Designing a minibinder for a Papaver SCP domain-containing protein

The target is an SCP domain-containing protein from Papaver.

Target sequence: MKLIFLTVSALLVSVSPAQGTEYLNPHNAARVAVNDVSMIWSTVVAAFAQTYANQRISSCANTPPSGSTYGENIAYSPNSFFSASDAVARWVSEKDNYDRPANTCNPGTICTRYTQVVWNNSIQLGCARVTCAGNTGALVVCNYSPKGNIAGQVPYAV

Starting binder sequence: MSLFDAADEIYALAQSGKASKKELKKAAKKFLKLVKKNKNSANARIARYYKDQLEKVIGPEFFEF

The predicted pose of the binder on its target:
């Protein structure tokens, strides 16, 4: 007869959108395409990304690598509505630059943002987005654990 | 120059409040060239999406012909 009070706490946990869905879904779509294991969201990794992104609000366009031991992808756009899905799509678009048989980027191009997205051994994802000061754009930071793009290794099995 | 660099140039010009119609048209022409280059690639859908968004930002007339 005391069934009513058991559910309230669980419902409060589910009120927020599932954490990182806007980042996870496009990452995991790219990973499924190469038969990778899907990533899970990490609140620890996301807190790092949020802290770093917050530090950059006044100078988004010139955002350097954070220097952490995580894998990392950074995207900036002067479009203040630049979204999580926009950032991940931009990184995944580097698939066109990646030569998997040779495990190289095509000459004169960058592919390492894509290879980090699909890096099989990177299991945890954490990301953050900030609107840059003065409405000058948006910055997205994603971090990956374990770090990918290890020299001499391939991102996924063929 | 990537498709995304060209799109970002248009956003930056529009946001500045100082860009002439000529500057916007020139940036739009560069962007359209990259959309065409991508029409048969894995990025074709993204290129289309960005074209549609940029038309809302500066107007479709900048992307004619």
């Amino acid at each position: 007869m005391k069934l009513i009070f058991l559910t309230v706490s669980a419902l409060l946990v589910s009120v927020s959108p599932a954490q990182g869905t806007e980042y996870l879904n496009p990452h995991n779509a790219a990973r499924v395409a190469v038969n990778d294991v899907s990533m899970i969201w990490s609140t620890v990794v996301a807190a790092f990304a949020q802290t770093y992104a917050n530090q950059r609000i006044s100078s988004c366009a010139n955002t350097p690598p954070s220097g952490s031991t995580y894998g990392e992808n950074i995207a900036y756009s002067p479009n203040s509505f630049f979204s999580a899905s926009d950032a991940v799509a931009r990184w995944v678009s580097e698939k066109d630059n990646y030569d998997r048989p040779a495990n190289t980027c095509n000459p004169g191009t960058i592919c390492t943002r894509y290879t980090q997205v699909v890096w099989n051994n990177s299991i945890q994802l954490g990301c953050a987005r900030v609107t840059c000061a003065g409405n000058t754009g948006a910055l997205v930071v994603c971090n990956y654990s374990p770090k990918g793009n290890i020299a001499g290794q391939v991102p996924y099995a063929v | 120059m990537s498709l995304f660099d060209a799109a970002d140039e248009i956003y930056a010009l529009a946001q500045s409040g100082k860009a002439s119609k000529k500057e916007l048209k020139k940036a739009a022409k560069k962007f359209l060239k990259l959309v065409k280059k991508n029409k048969n690639s894995a990025n074709a859908r993204i290129a289309r999406y960005y074209k549609d968004q940029l038309e809302k930002v500066i107007g479709p007339e900048f992307f004619e012909f």

All structures and outcomes below are computed predictions, and none has been tested by experiment.

Is a variant with N43Y, in a loop of the binder, predicted to bind the target more strongly than the starting design?

Result: No, it is predicted to bind more weakly. Neither the asparagine nor the tyrosine version can be placed on the target with confidence, so there are no reliable contacts to explain the difference. The starting design remains the best design so far.

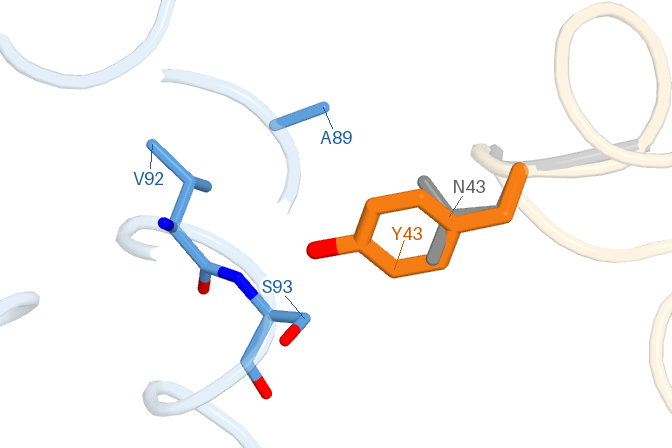
N43Y near target A89, V92 and S93, with the binders superimposed, the old side chain gray, the new one orange and target residues blue. Here and below, any dashes link polar atoms that lie close in one sampled model; the text follows the consensus of the predictions, so the two can differ.

True or false: with N43F in that loop and Y49K in helix 3, the binder is no longer expected to bind as well as the best design so far.

Result: False; predicted binding improves, and both substitutions are kept. The binder now has a well-defined position, with its F43 resting against target A89 and S93 and its K49 forming a salt bridge with target D86. A nonpolar ring can cover those small helical side chains, while lysine supplies a positive charge that tyrosine lacks. Both are plausible contributors, but since they arrive together, neither can take the credit alone.

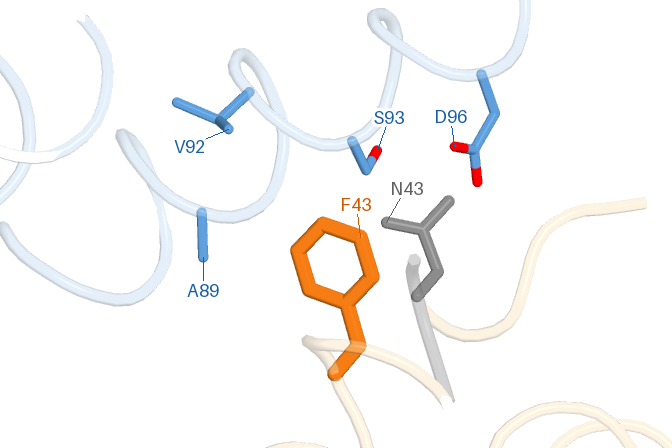
N43F beside target A89, V92, S93 and D96.

Should we worry that F4I, in the binder's first helix, might wreck predicted binding?

Result: Yes, binding is predicted to worsen greatly, so phenylalanine stays. Binder F4 lies against target A89, R90 and S93, whereas the isoleucine variant has no reliable placement. Both side chains are hydrophobic, which suggests that shape matters here: a shorter, branched chain probably cannot cover the surface reached by the flat ring.

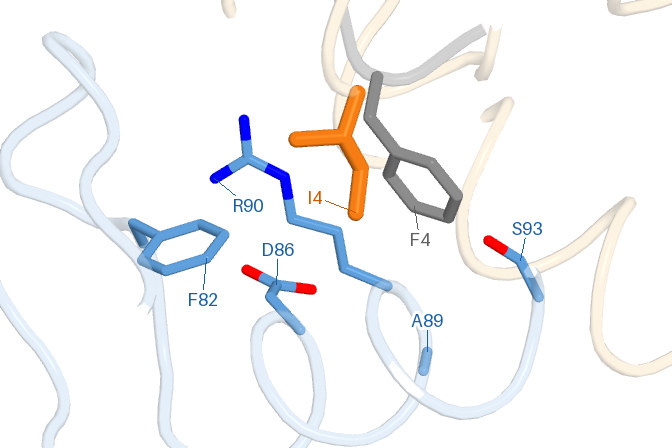
F4I with target F82, D86, A89, R90 and S93.

Is the variant with F4L and Q15F, both in helix 1, predicted to bind more strongly?

Result: No, it is predicted to bind far more weakly and is dropped. Besides removing the F4 ring, it replaces binder Q15, which touches target P78 and hydrogen bonds to its backbone. A phenylalanine side chain cannot make that bond. The binder's position becomes uncertain, and either substitution, or both, could be responsible.

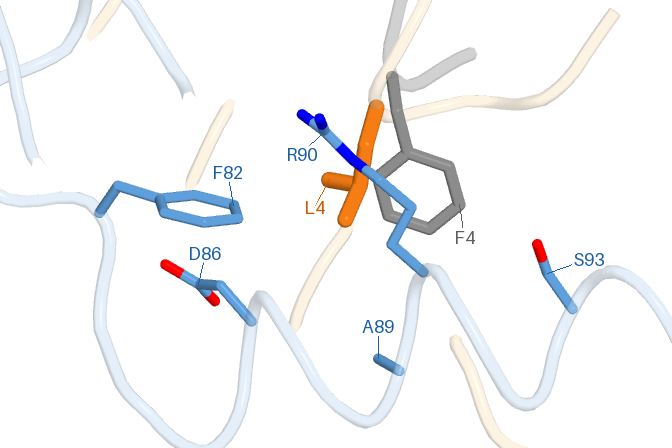
F4L with target F82, D86, A89, R90 and S93.

True or false: with S2T, in the loop at the binder's N terminus, predicted binding falls below that of the best design so far.

Result: False; it is expected to bind about as well. Neither serine nor threonine makes a consistent contact with the target here, so the extra methyl group probably has little to act on. The design retains S2.

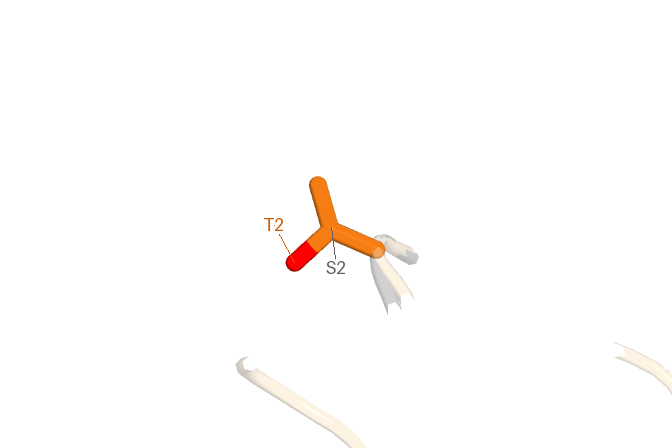
S2T, with no target residue close enough to be drawn.

Is there reason to fear that Y50F, in helix 3, might spoil predicted binding?

Result: No, it is predicted to enhance binding greatly, and it is carried forward. The binder's ring sits against target D86 both before and after losing its hydroxyl. Elsewhere, binder Q53 gains a hydrogen bond to target N79, and binder F4 loses contact with target S93. One inference is that the hydroxyl fits poorly and its removal lets the binder settle more favorably, though the contact at position 50 does not itself explain so large a gain.

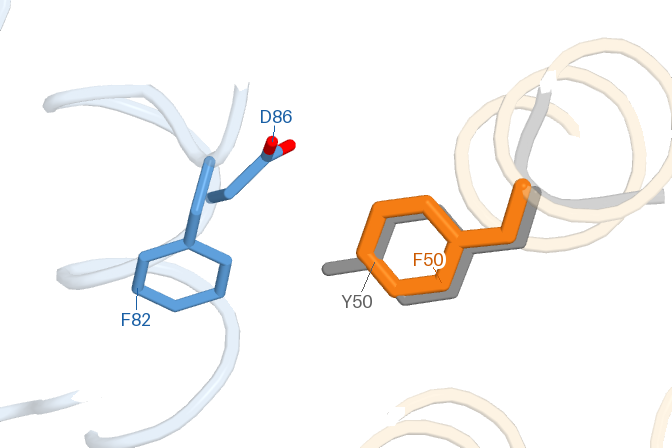
Y50F beside target F82 and D86.

Is the F4D variant predicted to bind more strongly than the best design so far?

Result: No, its predicted binding is much weaker, and F4 is retained. The binder's ring lies against target A89 and R90; with aspartate, no dependable arrangement emerges. Although a carboxylate could in principle pair with R90, it sacrifices the nonpolar surface and brings negative charge near target D86. Given the F4I result, losing the ring may be explanation enough.

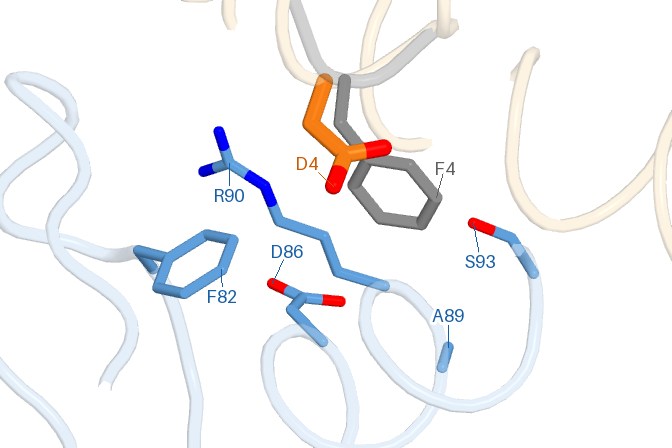
F4D superimposed on the earlier design, with target F82, D86, A89, R90 and S93.

True or false: with A12I in helix 1 and F50V in helix 3, the binder is expected to fall short of the best design so far.

Result: True, it is predicted to bind far less well, and neither substitution is kept. Beforehand, binder A12 just grazes target P78 and binder F50 rests on target D86; afterward, the binder cannot be placed reliably. Isoleucine may crowd the proline, or valine may leave a gap where the ring was, but this variant cannot separate the two.

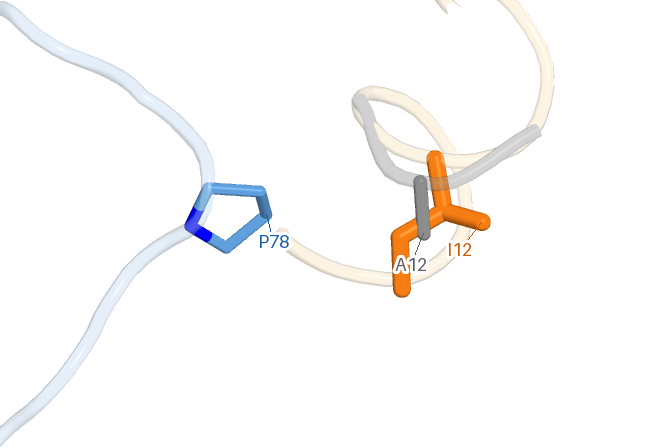
A12I beside target P78.

Should we be concerned that L34F in helix 2 and I46V in helix 3 might harm predicted binding?

Result: No, binding is predicted to improve, and this becomes the best design so far. Binder position 34 has no lasting contact with the target as either leucine or phenylalanine. Position 46 only brushes target D86 and A89, before and after losing a methyl group. These contacts do not explain the gain. Altered packing within the binder is possible, but neither substitution is tested alone.

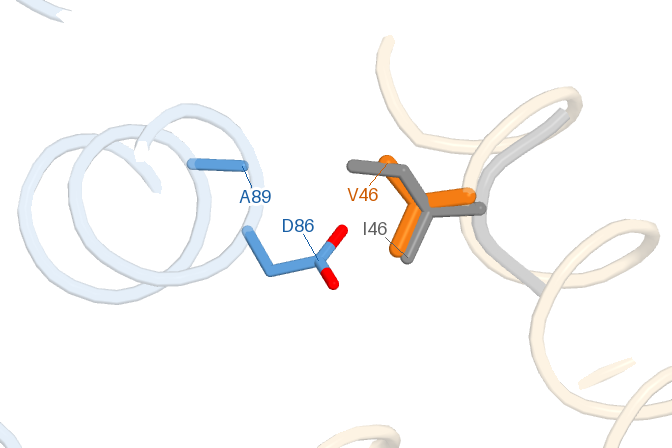
I46V beside target D86 and A89.

Is the variant combining F4T and V46F predicted to bind the target more strongly?

Result: No, predicted binding is far weaker, so both are discarded. Small, polar threonine replaces the binder ring that covers target A89 and R90, while a bulky ring replaces the valine lightly touching target D86 and A89. No trustworthy placement remains. The loss fits the earlier replacements of F4, although crowding at position 46 could also contribute.

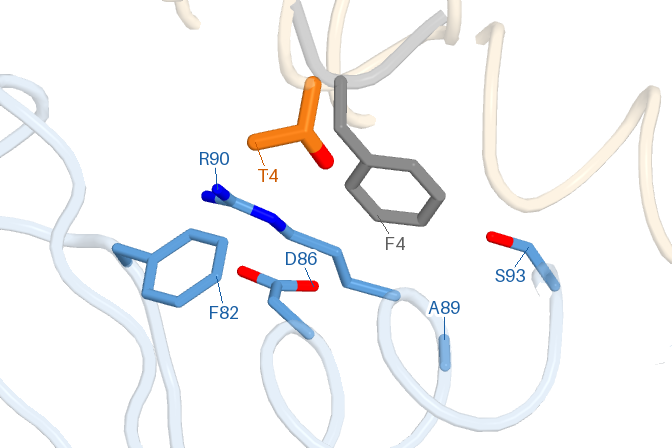
F4T superimposed on the earlier design, with target F82, D86, A89, R90 and S93.

True or false: with the loop substitutions S2T and A42E, the binder no longer matches the best design so far in predicted binding.

Result: False; the two are predicted to bind about equally, and the pair is not adopted. Binder position 2 still makes no regular contact. A42 makes none either, but its replacement, E42, forms a salt bridge with target K95. An exposed charge pair may yield little because both partners already interact well with water, so an added contact need not mean an improvement.

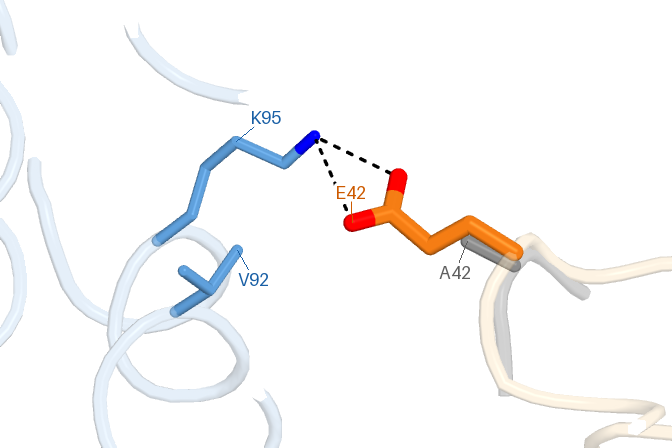
A42E beside target V92 and K95.

Need we worry that L3V and A14K, both in helix 1, might undermine predicted binding?

Result: No, they leave predicted binding about where it was. Neither binder position engages the target consistently, before or after, which probably explains why a smaller hydrophobic residue and an added charge are tolerated together. The best design so far is unchanged.

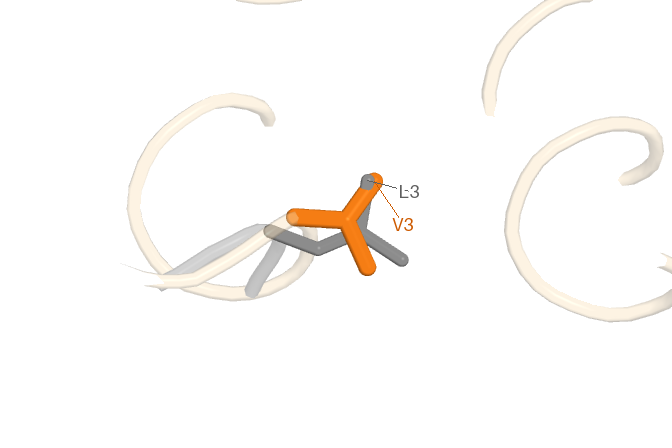
L3V, with no target residue near enough to be shown.

Is the Q15K variant, altered near the end of helix 1, predicted to bind more strongly?

Result: No, predicted binding is comparable, and Q15 stays. Like glutamine, the binder's lysine donates a hydrogen bond to the backbone of target P78, and it adds bonds to target S80 and the backbone of target N135. The cost of restraining a flexible side chain and stripping water from its charge may offset these additions.

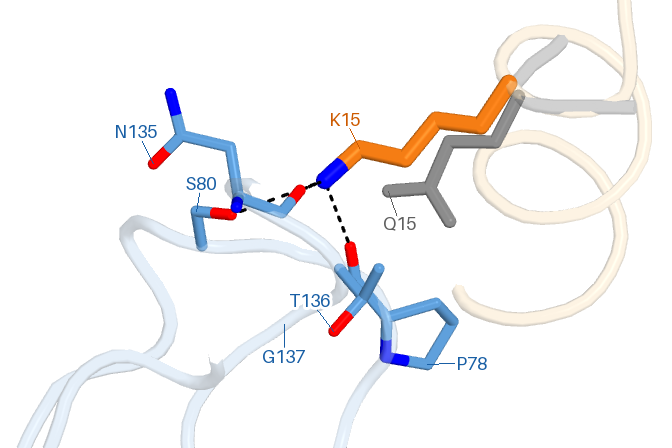
Q15K with target P78, S80, N135, T136 and G137.

True or false: with K30R in helix 2 and E64K in the C-terminal loop, the binder is expected to bind less well than the best design so far.

Result: False; it is predicted to bind about as well, and neither is carried forward. One substitution preserves a positive charge and the other reverses a negative one, but neither the old nor the new side chains keep contact with the target. That likely accounts for the lack of effect.

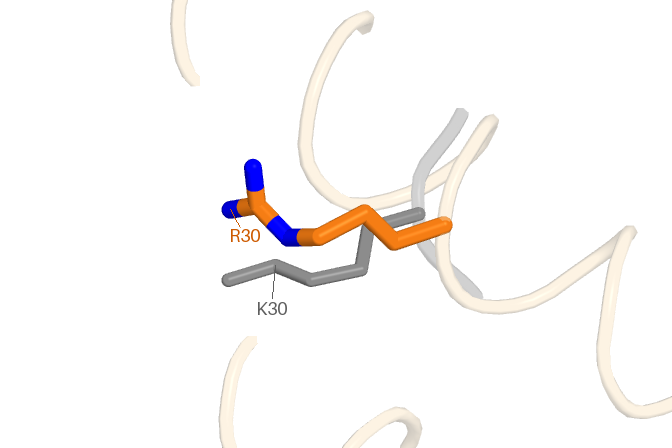
K30R, with no target residue close enough to appear.

Should we worry that Y11H, in helix 1, might damage predicted binding?

Result: Yes, binding is predicted to worsen sharply, so tyrosine is retained. Binder Y11 lies against target P78 and N79 and hydrogen bonds to N79. With histidine, the binder shifts on the target, and H11 bonds to target Q124 instead. The smaller, more polar ring probably cannot provide both the packing and the reach that hold tyrosine against this loop.

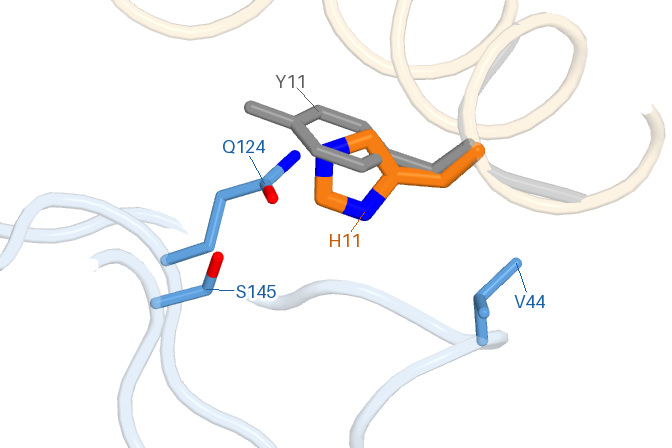
Y11H with the binders superimposed, near target V44, Q124 and S145.

Is the variant with F4Y and Q15R predicted to bind the target more strongly?

Result: No, it is predicted to bind far more weakly and is set aside. Binder F4 covers target A89 and R90, and binder Q15 bonds to the backbone of target P78, but the variant's placement is too uncertain to assign contacts. Tyrosine may force a hydroxyl into a snug site, or arginine may be too bulky for the target loop. The tolerance of Q15K casts suspicion on F4Y without proving it responsible.

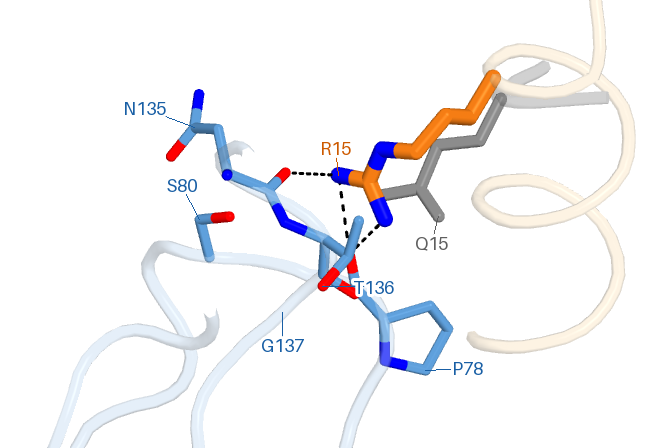
Q15R with target P78, S80, N135, T136 and G137.

The best design overall carries L34F, N43F, I46V, Y49K and Y50F. It is predicted to bind far better than the starting design, through a confidently modelled interface.

Final binder sequence: MSLFDAADEIYALAQSGKASKKELKKAAKKFLKFVKKNKNSAFARVARKFKDQLEKVIGPEFFEF

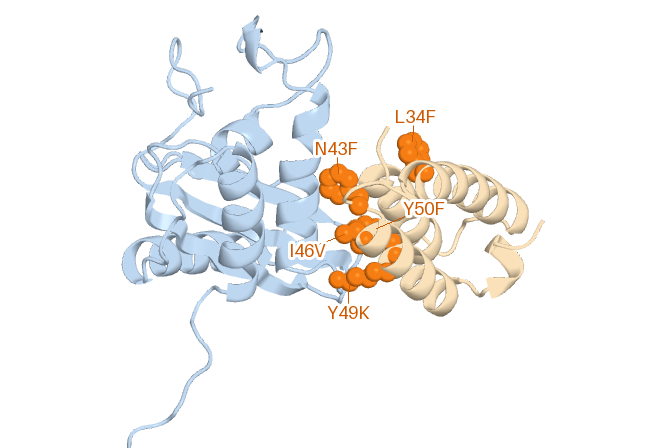
The whole final complex, with the target pale blue, the binder pale orange and side chains that differ from the start as orange spheres.

The predictions favor a binder that lays phenylalanine rings along a helix of the target: F4 against target A89 and R90, F43 against target A89, V92 and S93, and F50 against target D86. Complementary charges accompany them. Binder K49 pairs with target D86 and hydrogen bonds to target S83, while binder D8, never varied, pairs with target R90 and bonds to target S77. At the target's P78 and N79 loop, the favored binder offers tyrosine at 11, a hydrogen bond donor such as glutamine or lysine at 15, and glutamine at 53, also never varied.

The predictions argue against replacing binder F4, putting histidine at 11 or keeping the hydroxyl at 50. Bulkier residues at 12 and 46, phenylalanine or arginine at 15, and valine at 50 deserve caution, though each appears only alongside another substitution. Extra polar contacts from positions 15 and 42 bring no clear predicted gain.